Fitting an antibody Fv to a HicB-like antitoxin

The site on this bacterial HicB-like antitoxin domain protein posed a mixed chemical problem. Its strands, loops and helices placed charged and polar groups close to nonpolar ones, so a binder had to cover greasy surface while compensating any polar group it took away from water. All structures here were computed, and each verdict on binding was a prediction from a modeled interface, with nothing measured.

Target sequence: MLKNLDRVKVVLKNGEDGYILAECPSIPGCRSQGKTRAEAITNIREAAELCLDVRRGEGWPLFEEPHTPIDPRADVIELEL

Starting Fv: VH: QVQLQESGPGLVKPSETLSLTCTVSGFSMTKYEVHWVRQAPGKGLEWLGVINGSGGTTYNTPFTSRLTISVDTSKNQFSLKLSSVTAADTAVYYCARDFYGSLDHWGQGTLVTVSS VL: EIVLTQSPDFQSVTPKEKVTITCRASQSVGDLLHWYQQKPDQSPKLLIKHTKYLDSGIPSRFSGSGSGTDFTLTINSLEAEDAATYYCQQSLGFTQTFGQGTKLEIK

Here is the predicted structure of the unmutated complex.
């Protein structure tokens, strides 16, 4: 569980159609994509804000343990929300 | 009020392209994704794919070579094209809004029959 | 591909009884499992989102439970209007899948 609500990890990878896929492992179901890496990062920030707004409004835990361990070789960034 | 409405020809000949439109209202196309789901007569639900307002798509693996999903935000429309159809593509086709993983609003569906 | 297997495929039930429908995933989907009701000639209707949370306007006789690979939809006191087909759906990855459906009929 993340102790600081200001930072989350984002995993980026190439999709089959040339899009960049992005997801937040600590926010269940939080995923997005973009035509470029920069666009995917912008889009996943918006997706994360929406996911957290939904979870907050429903009274659900904001963050959870990642469903799958993050691959140490993956393209991972930290995103400040 | 969130609404989705499918439209398109009800009859398509084998080997041709099935083309459908989903007209939406009552929600931001830039914030919410739309899914296409079909249901063959007497059968269950089959997920086809999803698109966001920027045109990013993910397709169900068996359909990647035949399926194109697109968006026109100026017309409040999502579109589906399925090429090289056979009788197996006869189904009711739905569009549905994604809300945090669940499909909370569905169109009424449109039946497409593939027949000579 | 994550396969969702529902049980039973079909059940004939008496009003006011408790009904349980299960959905088993081929790999863990966390809590990203949703339930839909579909009546004849109608579109599917969202019942339960994220395993256990009722969608707006859904009667409290419906409930959901489970986690990971094993999920249950319960109707505590069945009403005649609950005759329908029920589907589970997972939203873990970028691709989605539905269970094959469970049809409930009223005796």
């Amino acid at each position: 569980m993340l102790k600081n609500l200001d930072r989350v990890k984002v995993v980026l990878k190439n999709g089959e159609d040339g899009y960049i896929l992005a997801e937040c492992p600590s926010i269940p179901g939080c995923r997005s994509q973009g035509k470029t890496r920069a666009e995917a990062i912008t889009n996943i920030r918006e997706a994360a804000e929406l996911c957290l707004d939904v979870r907050r409004g429903e009274g659900w835990p904001l963050f959870e343990e990642p469903h799958t361990p993050i691959d140490p070789r993956a393209d991972v960034i930290e995103l400040e929300l | 009020q969130v609404q989705l409405q499918e439209s398109g020809p009800g009859l398509v000949k084998p080997s041709e392209t099935l083309s459908l439109t989903c007209t939406v209202s009552g929600f931001s196309m830039t914030k919410y994704e739309v899914h296409w789901v079909r249901q063959a007569p007497g059968k269950g639900l089959e997920w086809l794919g999803v698109i966001n307002g920027s045109g990013g798509t993910t397709y169900n693996t068996p359909f990647t070579s035949r399926l194109t999903i697109s968006v026109d935000t100026s017309k409040n429309q999502f579109s589906l094209k399925l090429s090289s159809v056979t009788a197996a593509d006869t189904a009711v086709y739905y569009c549905a809004r994604d809300f945090y993983g669940s499909l909370d609003h569905w169109g009424q569906g449109t039946l497409v029959t593939v027949s000579s | 591909e994550i396969v969702l297997t529902q049980s039973p495929d079909f059940q004939s039930v008496t009003p006011k009884e408790k009904v349980t429908i299960t959905c088993r995933a081929s790999q863990s989907v966390g809590d990203l499992l949703h339930w839909y009701q579909q009546k004849p000639d109608q579109s599917p209707k969202l019942l339960i989102k994220h395993t256990k949370y009722l969608d707006s306007g859904i009667p409290s006789r419906f409930s959901g439970s489970g986690s990971g690979t094993d999920f249950t939809l319960t109707i505590n006191s069945l009403e005649a209007e609950d005759a329908a087909t029920y589907y589970c759906q997972q939203s873990l990855g970028f691709t989605q899948t539905f269970g094959q459906g469970t049809k409930l009929e009223i005796k």

Binder residues carry HC (heavy chain) or LC (light chain), and all others belong to the target. Numbering is sequential along each chain. Each step was made from, and compared with, the working design, meaning the best variant so far.

In the first step, HC N52D was predicted to bind worse. HC Asn52, in CDR-H2, had only grazed Gln33. The aspartate variant could not be placed reliably on the target, so contacts offered no explanation.

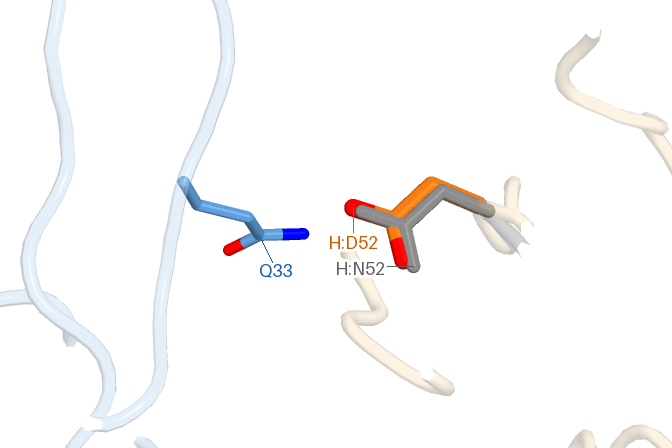
HC N52D is laid onto the earlier design's pose near target Gln33, with the old side chain gray, the new one orange and the target blue. Throughout, dashed lines are the polar contacts of just the one model drawn; only those that persist from model to model count as bonds in the text.

HC N52F/LC G30D was predicted to boost binding and became the working design. The phenylalanine lay against Arg31 and Gln33, while the CDR-L1 aspartate hydrogen-bonded to His67, which glycine had hardly reached. Elsewhere, HC Tyr100 gained contact with Gly29, LC Ser91 lost its backbone hydrogen bond to Arg31, and LC Leu92 left His67. Either the ring's broad face or the new hydrogen bond could have supplied the gain.

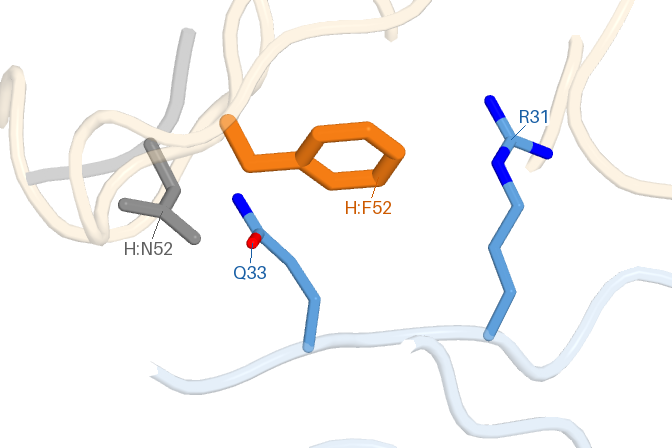
HC N52F is shown with target Arg31 and Gln33.

HC Y100G left predicted binding about the same and was not kept. The CDR-H3 tyrosine had touched Gly29, Cys51, Val54, Arg55 and Trp60, with hydrogen bonds to Arg55 and the Pro28 backbone. Glycine gave these up, although HC Ser54 gained a backbone hydrogen bond to Tyr19 and LC His50 met Pro28. Perhaps the tyrosine cost about as much to accommodate as its contacts returned.

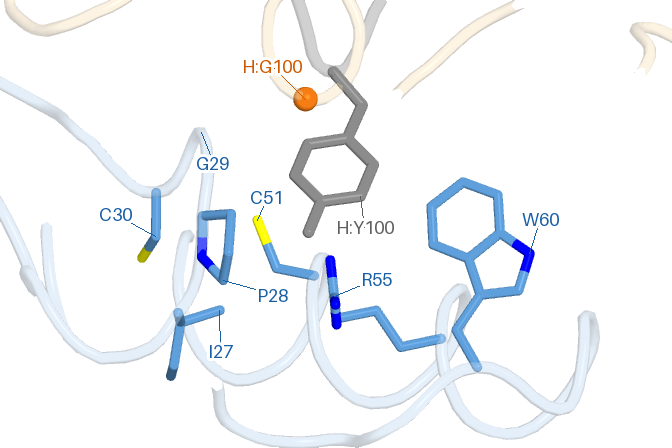
HC Y100G is shown with target residues including Pro28, Cys51, Arg55 and Trp60.

The pair HC G55F/D98Y was predicted to diminish binding. The phenylalanine added packing against Gln33 and Gly34, but the CDR-H3 tyrosine replaced a salt bridge to Arg31 with simple contact. Losing that charge pairing was a plausible cause, though neither change was tried alone.

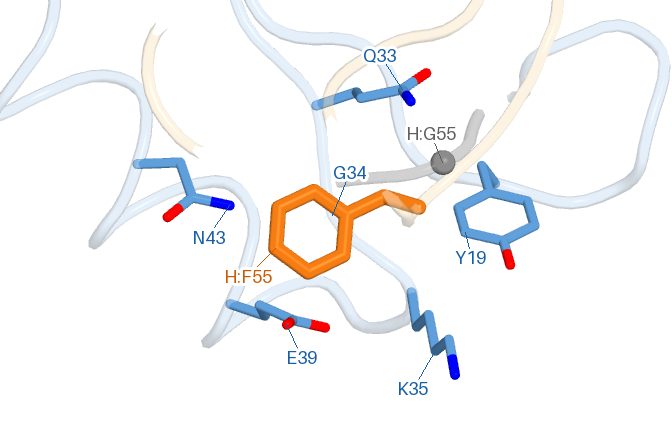
HC G55F appears with target residues including Tyr19, Gln33 and Gly34.

With HC Y100I, the Fv was predicted to bind better, and the change was carried forward. Isoleucine dropped the tyrosine's hydrogen bonds but still touched Cys51, Val54 and Trp60, and HC Tyr32 now reached Leu50. Read alongside the glycine variant, this suggested that a compact hydrocarbon kept the useful nonpolar contact without the burden of fitting a large ring and its hydroxyl.

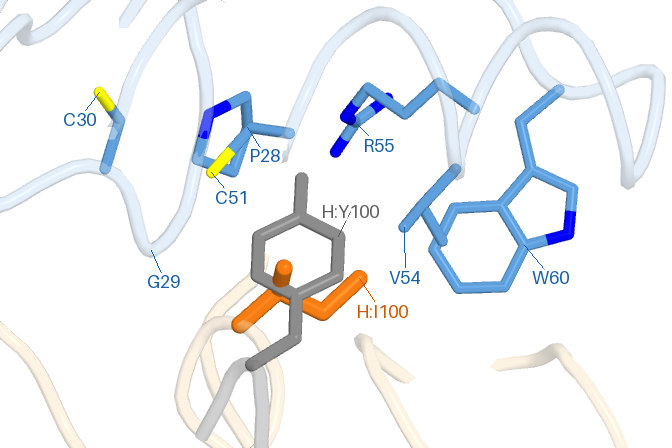
HC Y100I is shown with target residues including Cys51, Val54, Arg55 and Trp60.

LC G93D, in CDR-L3, was predicted to bind worse. Glycine had sat at the edge of Glu23 and Arg31, and aspartate merely brushed Arg31 without pairing with it. LC Ser91 regained its backbone hydrogen bond, but HC Glu33 lost its salt bridge to Arg31 and LC Phe94 lost contact with Glu23. An acid here apparently disturbed the existing arrangement.

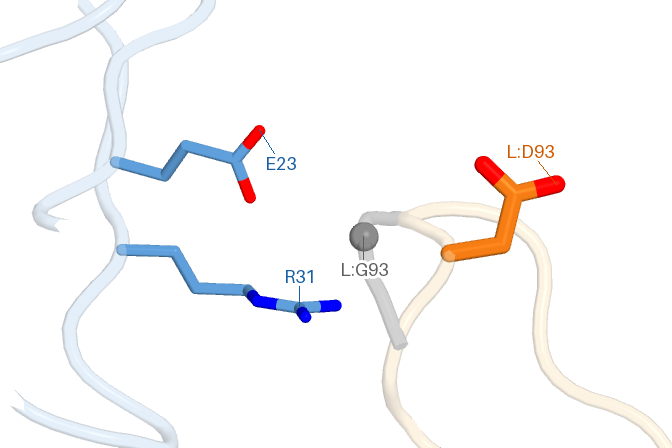
LC G93D is shown beside target Glu23 and Arg31.

At the same position, LC G93A was predicted to diminish binding. Alanine also made little contact with Arg31, and the LC Ser91 bond again returned, leaving no clear cause among the contacts. Since even a methyl group scored against the design, the loop may have needed glycine's small size or backbone freedom.

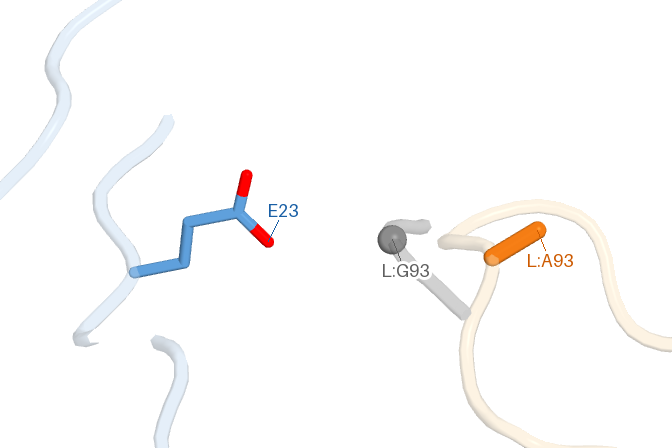
LC G93A is shown beside target Glu23.

HC G56L was predicted to bind far worse. The CDR-H2 glycine had lightly touched Asp17, Tyr19 and Gln33. Leucine settled against the latter two, but HC Phe52 lost Arg31 and Ser32, and HC Thr57 lost a backbone hydrogen bond to Asp17. The added bulk probably displaced its neighbors.

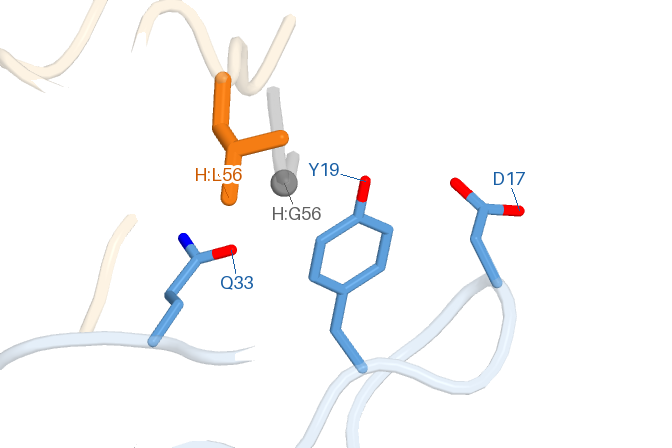
HC G56L appears with target Asp17, Tyr19 and Gln33.

For HC G56M, the prediction was worse binding. Methionine reached Tyr19, Leu21 and Gln33, and HC Ser54 gained a hydrogen bond to Gln33. However, HC Phe52 again lost Arg31 and Ser32, and HC Tyr32 left Leu50. A flexible, unbranched chain may have been easier to accommodate than leucine, but it still seemed to crowd the loop.

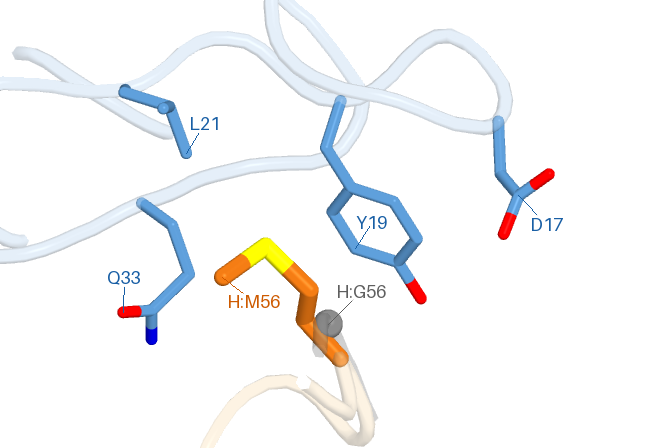
HC G56M appears with target Asp17, Tyr19, Leu21 and Gln33.

LC Q96E was predicted to boost binding and joined the working design. The CDR-L3 glutamine had scarcely met Arg31, whereas glutamate formed a salt bridge with it. The two side chains are nearly the same shape, so the likely benefit was a complementary charge delivered without extra bulk.

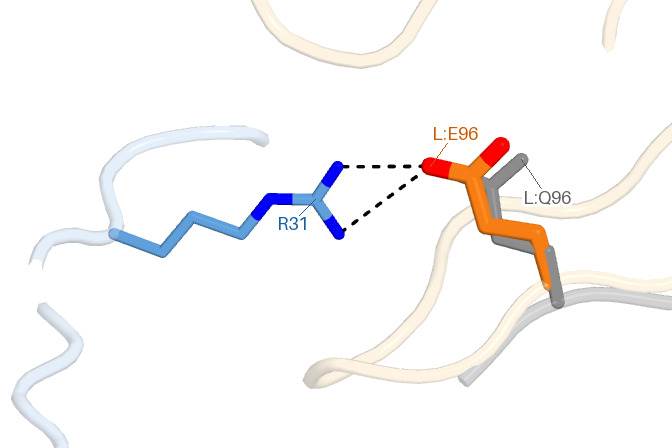
LC Q96E is shown with target Arg31.

Together, HC K31V/LC L32M were predicted to diminish binding sharply. In CDR-H1, valine only skimmed Leu50, as lysine had. In CDR-L1, methionine kept leucine's contact with Pro28 and added Gly29, but HC Ile100 came away from Trp60. That loss may have contributed, although the contacts explained neither the size of the drop nor which change caused it.

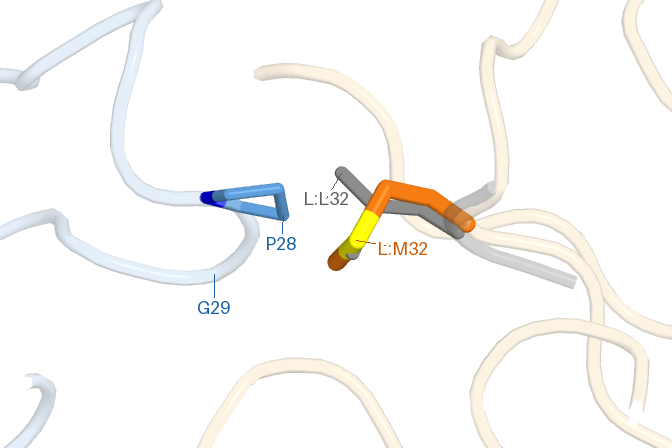
LC L32M is shown with target Pro28 and Gly29.

The LC Y53F variant was predicted to bind worse. Both rings rested on Trp60 from CDR-L2, while elsewhere LC Asp30 traded contact with Pro66 for a hydrogen bond to His67. The tyrosine hydroxyl seemed to matter, but the contacts did not show why.

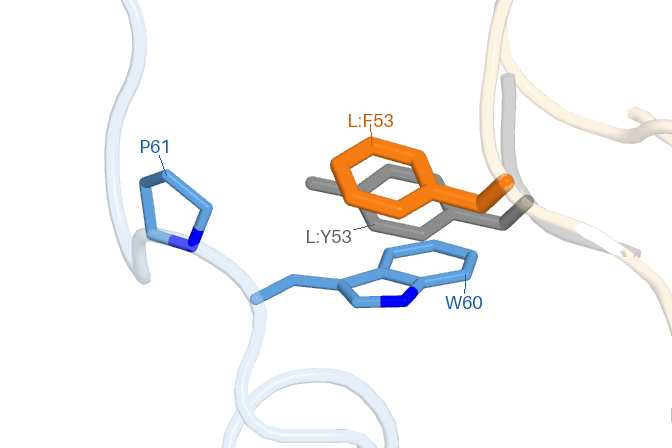
LC Y53F appears beside target Trp60 and Pro61.

HC F52T was predicted to bind far worse. Phenylalanine had spanned Arg31, Ser32 and Gln33, and threonine retained only Gln33. Because this change came alone, it supported the inference that a broad ring lying along the target strand was valuable in its own right.

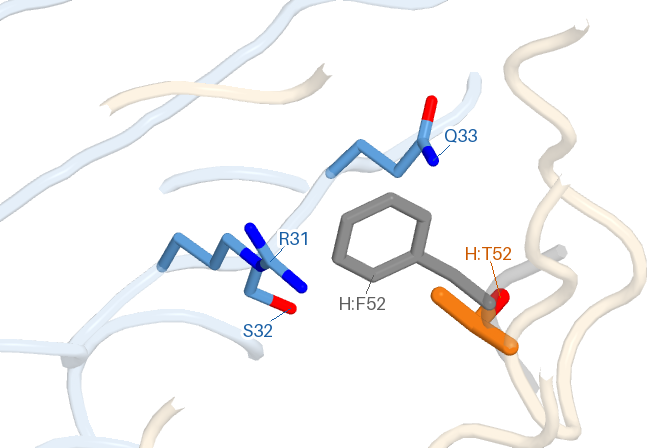
HC F52T is shown with target Arg31, Ser32 and Gln33.

HC G56R was predicted to diminish binding greatly. Unlike glycine, arginine made a salt bridge with Asp17 and leaned on Tyr19. Yet HC Phe52 lost Arg31 and Ser32, and HC Thr57 lost its bond to Asp17, just as with leucine. A matched charge apparently could not repay the disruption.

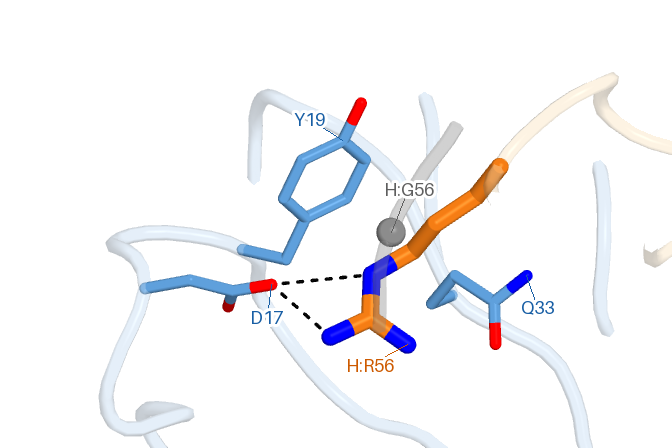
HC G56R appears with target Asp17 and Tyr19.

With HC G56K, predicted binding was far worse. No dependable model of the complex emerged, so lysine's contacts were unknown. The outcome nevertheless fitted the idea that this position had little room for a large side chain.

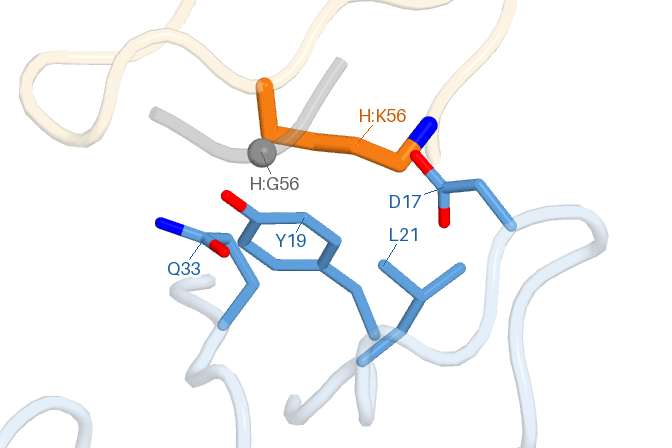
HC G56K appears with target Asp17, Tyr19, Leu21 and Gln33.

HC S54I/LC K49G was predicted to bind worse. Where serine had made only glancing contacts, isoleucine packed against Tyr19, Gln33 and Gly34 and formed a backbone hydrogen bond to Tyr19. Removing the framework lysine, however, removed its contact with Trp60, and light-chain contacts with Pro66, Pro28 and Ala22 also disappeared. Those losses may have outweighed the gains, but the two changes were not separated.

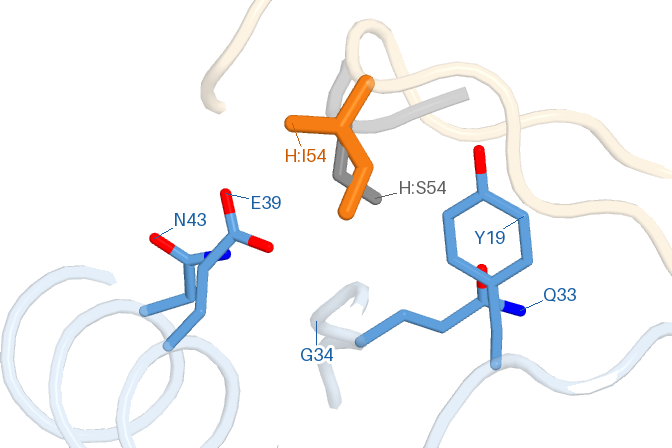
HC S54I is shown with target residues including Tyr19, Gln33 and Gly34.

LC D31S was predicted to bind far better and was kept. The CDR-L1 aspartate had touched Pro28 while holding its negative charge close to Glu64. Serine hydrogen-bonded to that glutamate instead. Replacing a repulsion with a favorable polar contact probably accounted for the large gain.

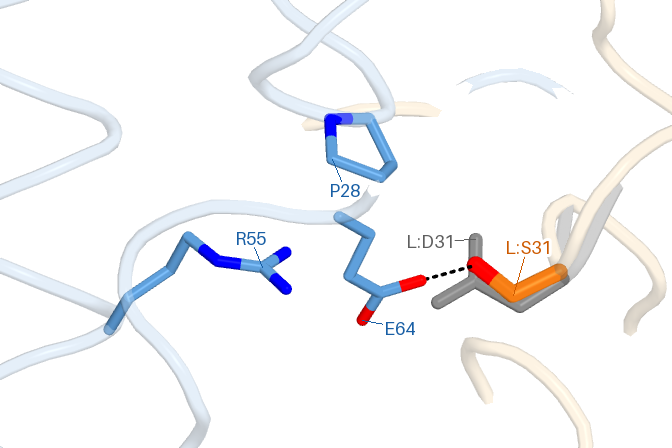
LC D31S is shown with target Pro28, Arg55 and Glu64.

The best design overall combined HC N52F/Y100I with LC G30D/D31S/Q96E. It was predicted to bind far better than the start, and its interface was modeled with confidence.

Final Fv: VH: QVQLQESGPGLVKPSETLSLTCTVSGFSMTKYEVHWVRQAPGKGLEWLGVIFGSGGTTYNTPFTSRLTISVDTSKNQFSLKLSSVTAADTAVYYCARDFIGSLDHWGQGTLVTVSS VL: EIVLTQSPDFQSVTPKEKVTITCRASQSVDSLLHWYQQKPDQSPKLLIKHTKYLDSGIPSRFSGSGSGTDFTLTINSLEAEDAATYYCQQSLGFTETFGQGTKLEIK

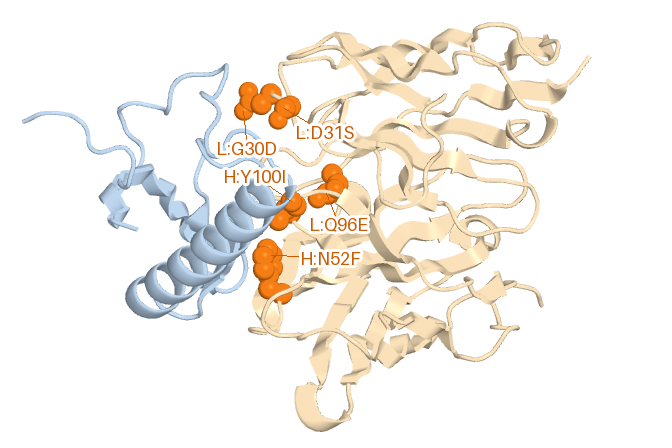
The whole final complex shows the target in pale blue and the binder in pale orange, with side chains that differ from the start as orange spheres.

Taken together, the predictions favored a binder that surrounded target Arg31 with acids at HC Glu33, HC Asp98 and LC Glu96, and with aromatic rings at HC Phe52 and LC Phe94. The nonpolar patch of Cys51, Val54 and Trp60 suited HC Phe99 and the compact HC Ile100, with LC Lys49, LC His50 and LC Tyr53 also covering Trp60 and LC Leu32 resting on Pro28. Along the target's Glu64 to His67 loop, the preferred design offered a small, neutral hydrogen-bond donor at LC Ser31, while LC Ser28 and LC Asp30 engaged His67.

The predictions disfavored an acid facing Glu64, a small polar residue at HC position 52, loss of the LC Tyr53 hydroxyl, and every replacement tried for HC Gly56 and LC Gly93. Added contacts tended not to improve predicted binding when they came at the expense of those around Arg31.